# Reshaping a nanobody against a phage glutaredoxin

Our target is a GrxC glutaredoxin-related protein from an uncultured Caudovirales phage: MTYTIYGRSGCQPCQQAKALLESKGEEFKYMDVLDLPKEELGDFLSKGFKTVPQIFWEETHIGGLDALKQRINKEI

Our starting binder is a nanobody: QVQLVESGGGLVQAGGSLRLSCAASGFTLSDKYVHWYRQAPGKEREWVAAILVIYDITHYADSVKGRFTISRDNAKNTVYLQMNSLKPEDTAVYYCNVGEPLAPPGSPEYWGQGTQVTVSS

Co-folded model of the target and the binder:
């Protein structure tokens, strides 16, 4: 069971999402959207996302940083 | 001075077609992420389609796939939405939105004032 974070360099909320999952000992994969091949970037964009981070639990879209905080039941 | 102007809306019979335009002035669309949204009365604004202009990567909401096509004309600094096989459910004010690709929430973006599309049965 793992999280996936779609983020990019220069994105402070993306780093906060990583730090939150690390602090809880959760497994996650970090995908930098600017490093994706065009086909994979196209697939990501086909879901209608405008911003990063975008966080998934397995294949289920959770949302951004605020949604992750609510899921983990941690206040920051 | 940044400005986005939508045009091309109107009244059309079900099954008909319209082409919307989103023309930019004061900045260049060629390195931007452009979206079309729509809002019907009493409903929340709904995402319709998008183009990452520099790579010509397009994507669509499921409700419009196969009927709508988003395209660019960089020489005219304009993005288009070709709407075919229109349904009464497509009735809405259509807005274009422009921003930096995949920026953090709260990053600057610009909206047009909208163009009305009305599809009669």

The site combines helical target residues, including Val33, Leu34, Leu41, Phe44 and Leu45, with loops carrying Arg8 and the stretch from Gly48 to Val52. Numbering is sequential along each chain, rather than by an antibody scheme.

Every structure and every shift in binding here comes from computation, not experiment. Each mutant is built on the baseline, the best design so far. We begin with a nanobody that cannot be placed on the target with confidence.

## Ile57Leu

Ile57Leu is predicted to be neutral. This CDR2 replacement only moves a branch in a hydrophobic side chain, and the binding mode remains uncertain. We keep isoleucine.

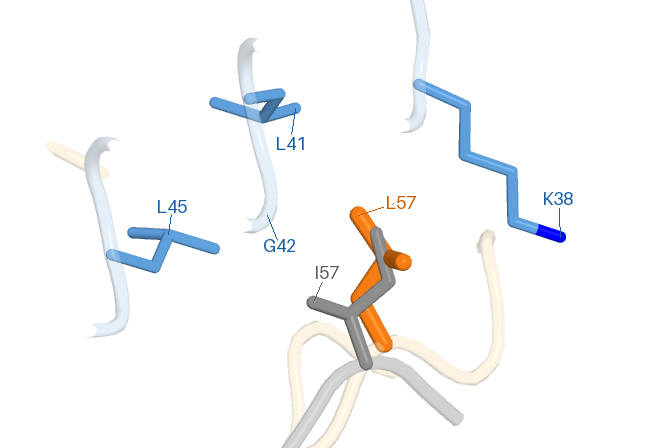
Ile57Leu with target Lys38, Leu41, Gly42 and Leu45; in close-ups the old side chain is gray, the new one orange and target residues blue. The close-ups each come from a single predicted structure, whose polar contacts are dashed; the description keeps to bonds found in a majority of the models.

## Leu52Met + Tyr55Phe

Leu52Met + Tyr55Phe leaves predicted binding about the same. One CDR2 side chain becomes more flexible and another loses its hydroxyl, but there is still no dependable complex to interpret. The baseline stays.

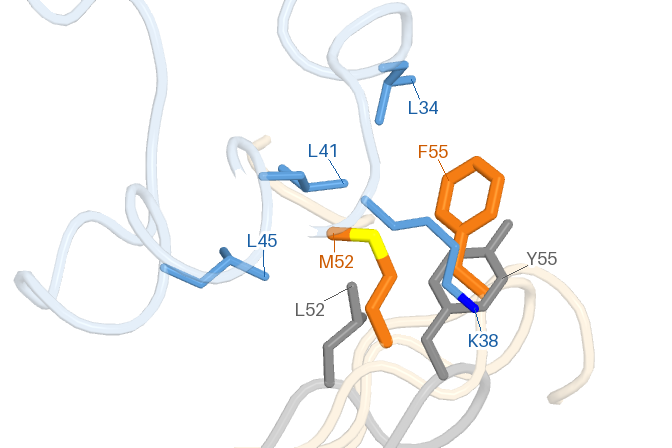
Leu52Met + Tyr55Phe with target Leu34, Lys38, Leu41 and Leu45.

## Tyr33Lys + Tyr55His

Tyr33Lys + Tyr55His comes out behind in the prediction. CDR1 gains a positive charge and CDR2 a smaller ring. Neither design docks reliably, so contacts cannot tell us why, and we drop both replacements.

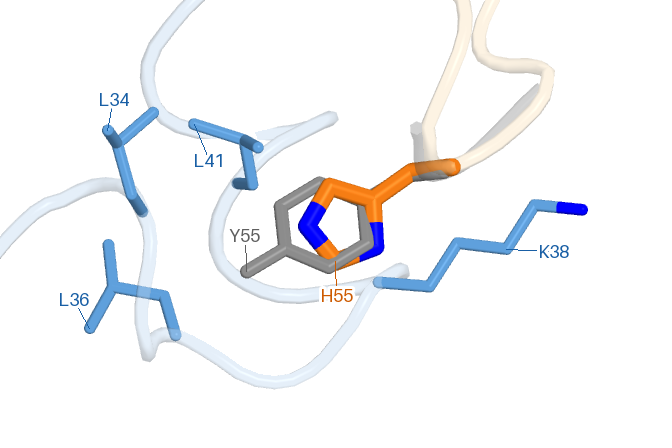
Tyr55His with target Leu34, Leu36, Lys38 and Leu41, the old binder superposed on the new pose.

## His59Gly + Pro105Ser

His59Gly + Pro105Ser is predicted to boost binding greatly, and becomes the baseline. We now have a credible complex. Gly59 in CDR2 grazes target Gly42, Leu45 and Ser46, while Ser105 in CDR3 brushes target Thr51 and Val52. Such light contacts suggest that removing the histidine lets the target helix approach, although the serine may also contribute.

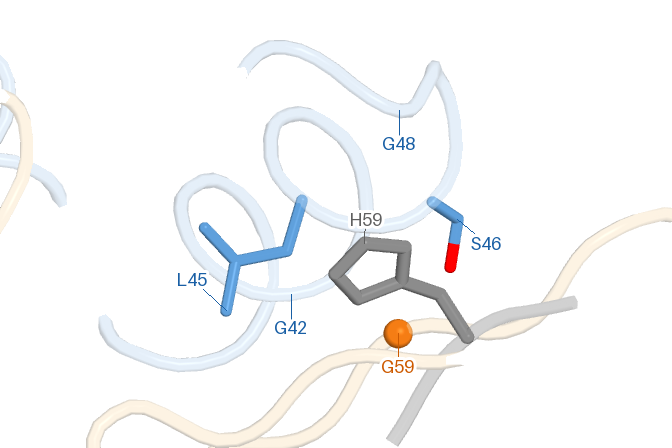
His59Gly with target Gly42, Leu45, Ser46 and Gly48.

## Tyr33Phe + Tyr55Glu + Ile57Tyr

Tyr33Phe + Tyr55Glu + Ile57Tyr is computed to be strongly unfavorable. In the baseline, Tyr33 rests against target Leu45 and Lys50 and hydrogen-bonds to the Phe49 backbone. Tyr55 skims target Leu34, and Ile57 lies against target Lys38 and Leu41. The mutant has no reliable placement; the missing hydroxyl, new charge or added bulk could each be responsible. We discard it.

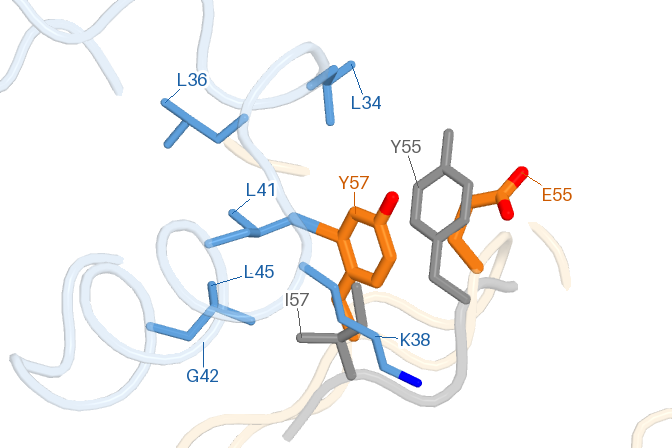
Ile57Tyr + Tyr55Glu with target Leu34, Leu36, Lys38, Leu41, Gly42 and Leu45.

## Tyr33Ser + Pro101Tyr

Tyr33Ser + Pro101Tyr is predicted to diminish binding and is set aside. Where Pro101 in CDR3 only grazed target Arg8, tyrosine makes a backbone hydrogen bond to it and also meets target Leu34. But Ser33 keeps no stable contact, and the binder's Tyr37 stops leaning on target Lys50. Those losses may outweigh the gains.

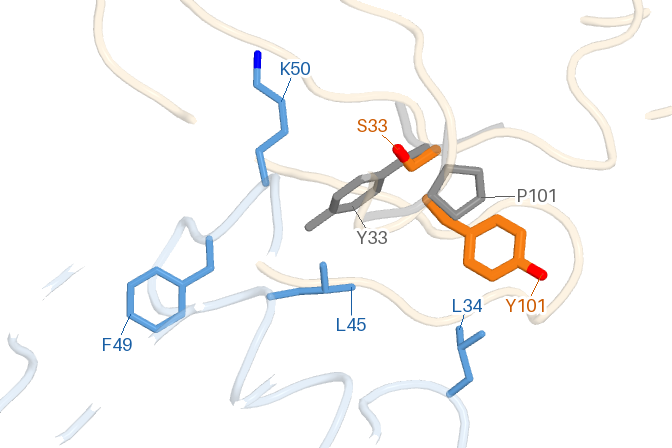
Tyr33Ser + Pro101Tyr with target Leu34, Leu45, Phe49 and Lys50.

## Gly59Lys + Asn97Leu + Glu109Asp

Gly59Lys + Asn97Leu + Glu109Asp comes out far behind in the prediction. The baseline's CDR3 holds target Lys50 through a hydrogen bond from Asn97 and a salt bridge from Glu109. Leucine's side chain cannot hydrogen-bond, aspartate has less reach, and lysine may crowd the helix at position 59. The docking becomes uncertain, and we keep none of them.

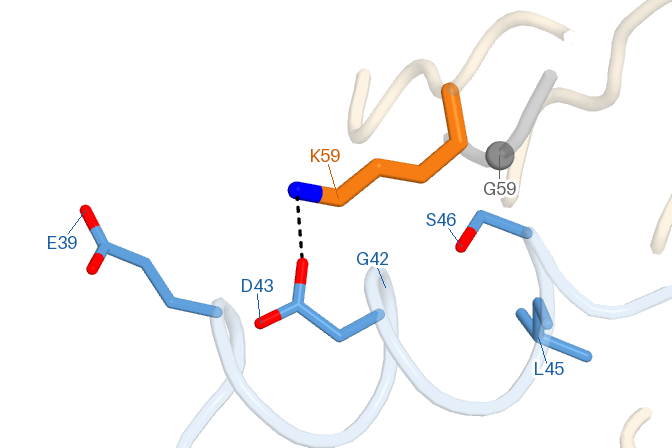
Gly59Lys with target Glu39, Gly42, Asp43, Leu45 and Ser46.

## Tyr55Phe + Gly59Ala

Tyr55Phe + Gly59Ala is predicted to be highly deleterious, so the baseline stands. Phe55 settles against target Leu41 and Ala59 against target Ser46, both firmer contacts than before. However, the binder's framework suffers: Trp47 leaves target Leu45, and Tyr60 loses its backbone hydrogen bond to target Ser46. Even a methyl at 59 may push the surfaces apart, though it is not tested alone.

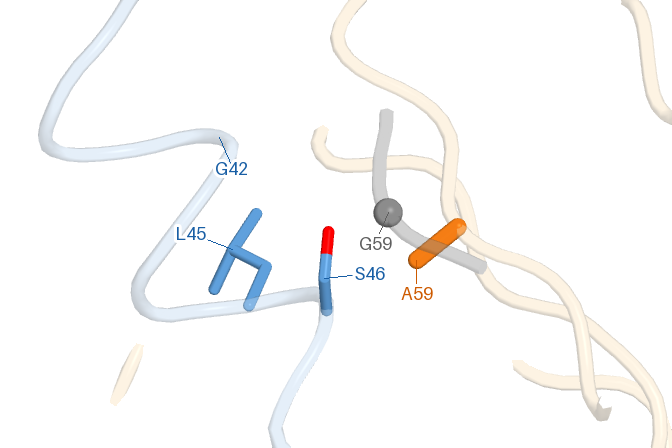
Gly59Ala with target Gly42, Leu45 and Ser46.

## Ile57Trp + Ala103Val

With Ile57Trp + Ala103Val, predicted binding falls sharply. Ile57 fitted against target Lys38 and Leu41, and Ala103 in CDR3 made a backbone-to-backbone hydrogen bond with target Val52. Either larger side chain might disturb that fit, but the mutant's position is too uncertain to say. We leave it behind.

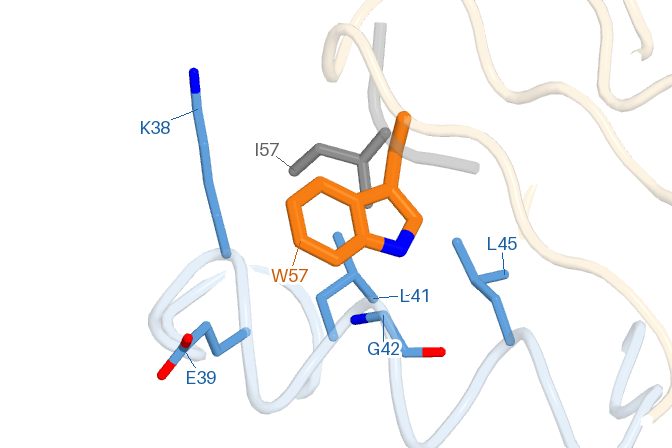
Ile57Trp with target Lys38, Glu39, Leu41, Gly42 and Leu45.

## Tyr33Gln + Leu102Phe + Ser105Pro

Tyr33Gln + Leu102Phe + Ser105Pro is computed to be favorable and becomes the baseline. Leu102 in CDR3 reached target Val33 and Phe44; phenylalanine also covers Leu34, Leu41, Leu45 and Val52, plausibly filling this hydrophobic patch better. Gln33 trades tyrosine's contacts for a hydrogen bond to the target Lys50 backbone, and the restored Pro105 rests on target Thr51. The trio succeeds together, even though the binder's Tyr37 lets go of Lys50.

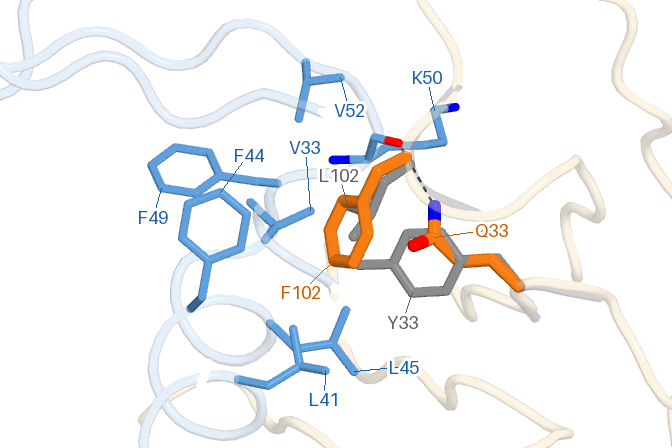
Leu102Phe + Tyr33Gln with target Val33, Leu41, Phe44, Leu45, Phe49, Lys50 and Val52.

## Gln33Phe + Gly59Asn

Gln33Phe + Gly59Asn is predicted to diminish binding severely, and we pass over it. Phe33 gives up the bond to the target Lys50 backbone for contact with Leu45. Asn59 presses against target Leu45 and Ser46 and hydrogen-bonds to the Leu45 backbone, yet the binder's Trp47 loses all three of Leu45, Ser46 and Gly48. Again, filling position 59 may cost its neighbors their grip.

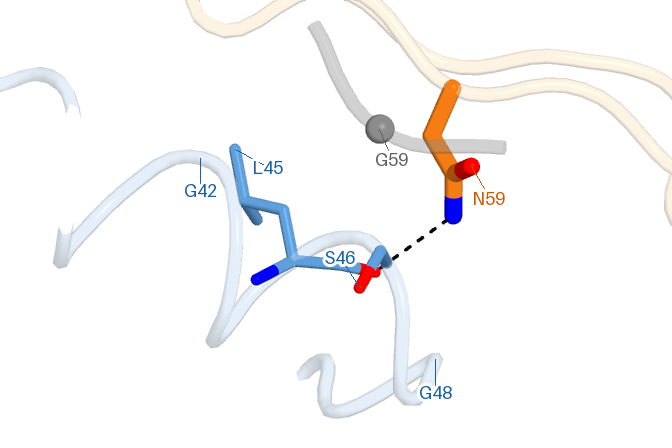
Gly59Asn with target Gly42, Leu45, Ser46 and Gly48.

## Phe102Asn + Ala103Met + Glu109Thr

The prediction puts Phe102Asn + Ala103Met + Glu109Thr far behind. The ring covering the hydrophobic patch becomes a polar amide, the alanine bonded to target Val52 grows, and the charge paired with target Lys50 disappears. Any of these could explain why no trustworthy complex remains. The baseline is unchanged.

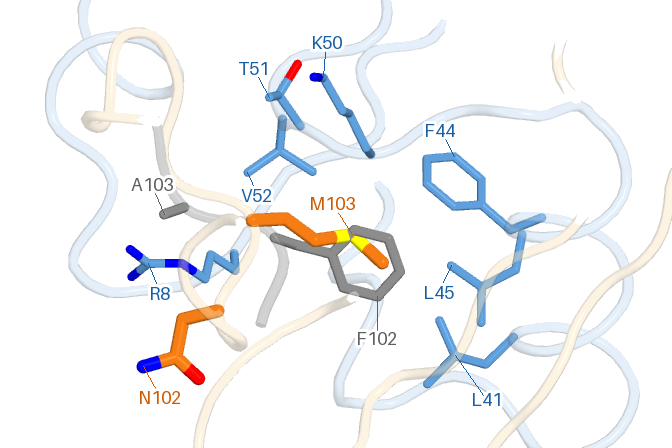
Phe102Asn + Ala103Met with target Arg8, Leu41, Phe44, Leu45, Lys50, Thr51 and Val52.

## His35Trp

His35Trp is predicted to be beneficial, and we carry it forward. Histidine in CDR1 contacted only target Lys50; the broader indole spans Leu45, Gly48, Phe49 and Lys50. The binder's Tyr37 also regains its hydrogen bond to Lys50. These gains apparently outweigh Trp47 and Ala50 leaving target Leu45, and Ala103 losing its bond to target Val52. Here we can credit a single replacement.

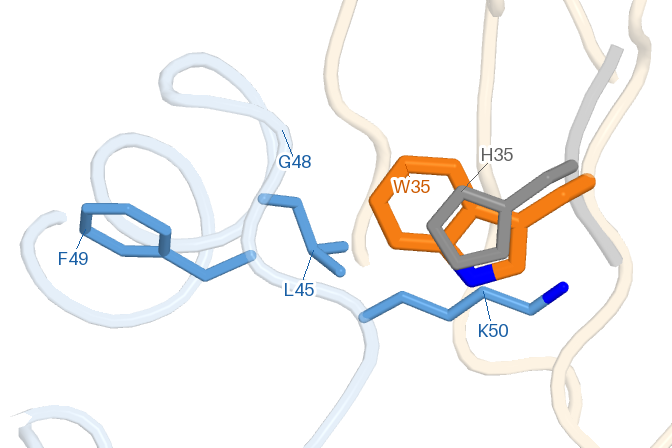
His35Trp with target Leu45, Gly48, Phe49 and Lys50.

## Gln33Asp + Pro104Phe

Gln33Asp + Pro104Phe is computed to be very unfavorable and is dropped. Phe104 in CDR3 meets the same target residues as proline, Cys11 and Pro13. Asp33, shorter than glutamine and unable to donate a side-chain hydrogen bond, finds no lasting partner. CDR2 gains contacts, but the binder's Tyr37 and Tyr60 lose their bonds to target Lys50 and Ser46, suggesting a shifted fit.

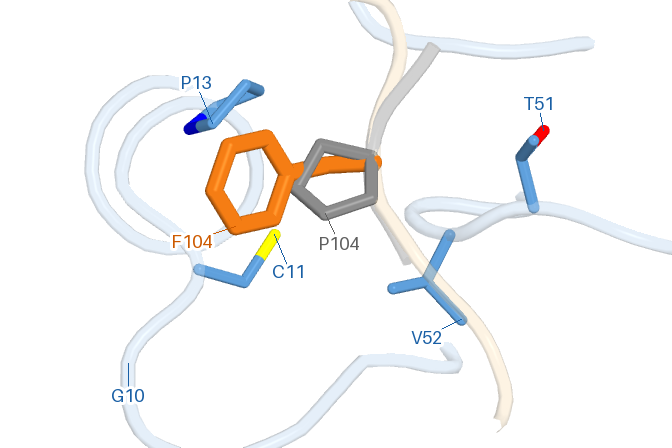
Pro104Phe with target Gly10, Cys11, Pro13, Thr51 and Val52.

## Asn97Asp + Phe102Asp

Asn97Asp + Phe102Asp is predicted to be strongly deleterious. Asn97 hydrogen-bonded to target Lys50, which an acid might also suit. But burying a charge in the hydrophobic patch that Phe102 covered should be costly, making that the likelier cause. The mutant cannot be confidently docked, and we keep the baseline.

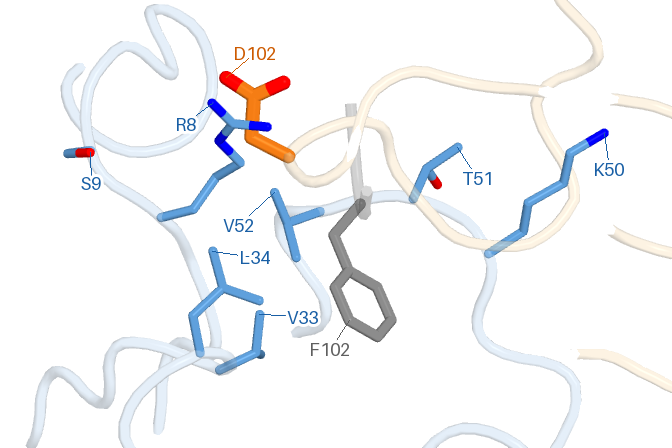
Phe102Asp with target Arg8, Ser9, Val33, Leu34, Lys50, Thr51 and Val52, the mutant overlaid on the earlier design's pose.

## Gly59His + Phe102Leu

Restoring two starting residues with Gly59His + Phe102Leu comes out far behind in the prediction. His59 presses on target Leu45 and Ser46, while Leu102 no longer reaches target Leu34, Leu41 or Val52. The binder's Tyr60 and Gln33 both lose their hydrogen bonds. Crowding and thinner hydrophobic coverage may each contribute, and we retain neither replacement.

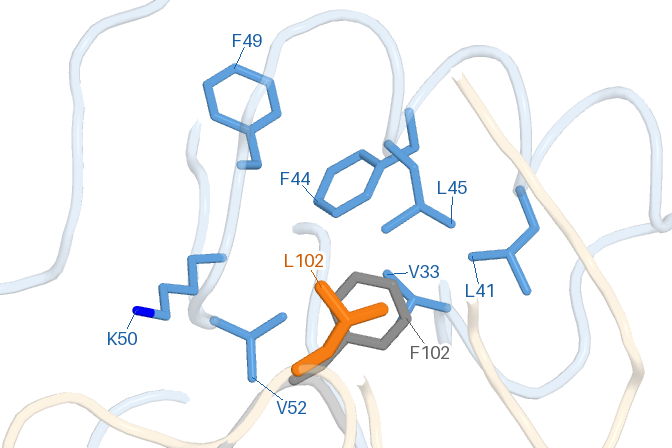
Phe102Leu with target Val33, Leu41, Phe44, Leu45, Phe49, Lys50 and Val52.

## Phe102Trp + Pro104Leu

Phe102Trp + Pro104Leu is predicted to diminish binding greatly, so the baseline holds. Trp102 keeps phenylalanine's partners, adds target Lys50 and Thr51, and hydrogen-bonds to the Phe49 backbone. Leu104 still meets target Cys11 and Pro13, although Gln33 loses its bond to target Lys50. The contacts do not explain so large a drop; an oversized ring or lost proline rigidity might.

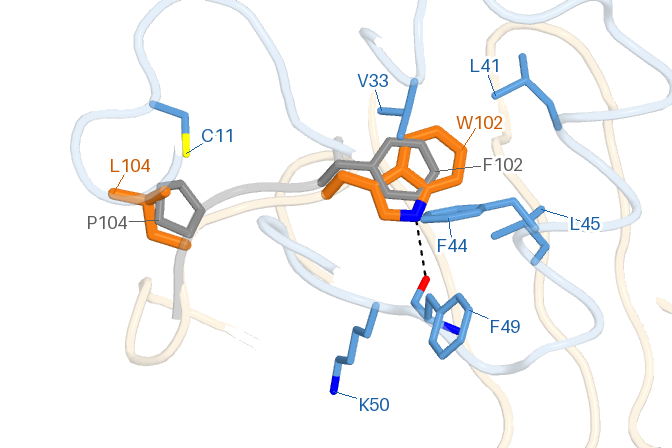
Phe102Trp + Pro104Leu with target Cys11, Val33, Leu41, Phe44, Leu45, Phe49 and Lys50.

## Phe102Ile + Pro105Leu

Phe102Ile + Pro105Leu is computed to be roughly neutral. Ile102 covers less, touching target Val33, Phe44, Leu45 and Thr51. Leu105 keeps proline's contact with Thr51, and both it and Ala103 gain backbone hydrogen bonds to target Val52, perhaps compensating. An aromatic ring at 102 thus seems dispensable in this pairing, but we stay with the baseline.

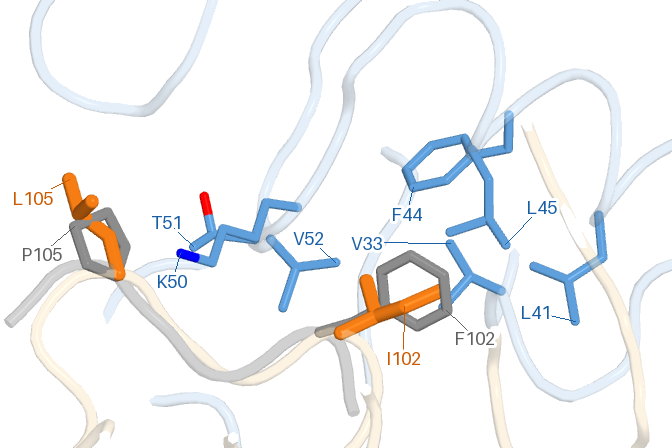
Phe102Ile + Pro105Leu with target Val33, Leu41, Phe44, Leu45, Lys50, Thr51 and Val52.

## Tyr55Arg + Ala103Pro

Tyr55Arg + Ala103Pro comes out ahead in the prediction and is adopted. Where tyrosine only skimmed target Leu34, arginine hydrogen-bonds to the backbone of Leu34 and Leu36, a natural role for a long donor. Pro103 turns alanine's glancing contacts into a backbone hydrogen bond with target Val52, perhaps by stiffening CDR3. The binder's Leu52 loses touch with target Leu41, and we cannot apportion the gain between the replacements.

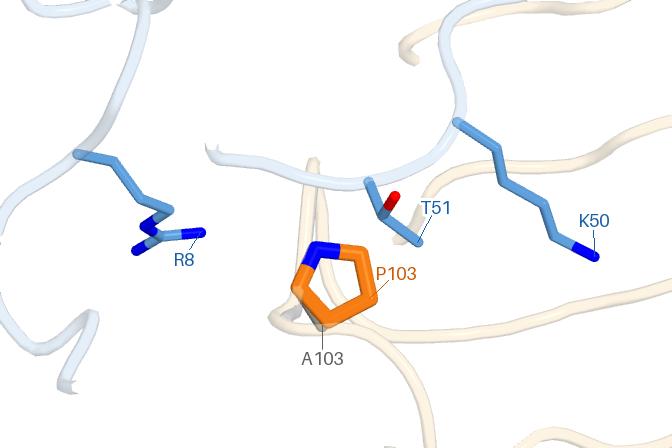
Ala103Pro with target Arg8, Lys50 and Thr51.

## The resulting nanobody

The best design carries Tyr33Gln + His35Trp + Tyr55Arg + His59Gly + Leu102Phe + Ala103Pro. It is predicted to bind far better than the start, with a confidently modelled interface.

Its sequence is: QVQLVESGGGLVQAGGSLRLSCAASGFTLSDKQVWWYRQAPGKEREWVAAILVIRDITGYADSVKGRFTISRDNAKNTVYLQMNSLKPEDTAVYYCNVGEPFPPPGSPEYWGQGTQVTVSS

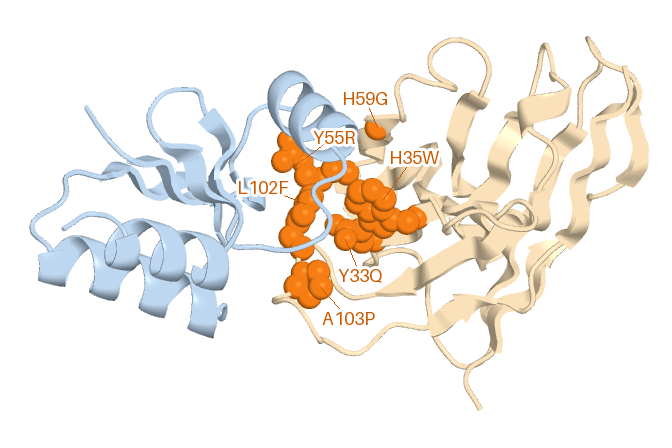
The whole final complex, target pale blue and binder pale orange, with side chains that differ from the start as orange spheres.

## What this target wants

The predictions favor a hydrophobic side chain at binder position 102, covering the patch around target Val33, Phe44 and Leu45. Phenylalanine serves well, and isoleucine is tolerated alongside Leu105. They also favor a broad ring, Trp35, across target Leu45 and Gly48 to Lys50, and polar partners for that lysine: Tyr37, Asn97 and Glu109, with Gln33 at its backbone.

Beside the target helix, they favor glycine at 59, apparently leaving room for the framework's Trp47 and Tyr60, with a modest hydrophobe at 57 and a long hydrogen-bond donor, arginine, at 55. In the binder's proline-rich CDR3, Pro101 and Pro103 make backbone bonds to target Arg8 and Val52, while Pro104 and Pro105 rest on target Pro13 and Thr51.

They disfavor any tested side chain at 59, asparagine, aspartate or tryptophan at 102, short or purely hydrophobic residues at 33, aromatic bulk at 57, and replacing Pro104 or the partners of target Lys50. These warnings all come from combined replacements, so the blame on any one position remains an inference.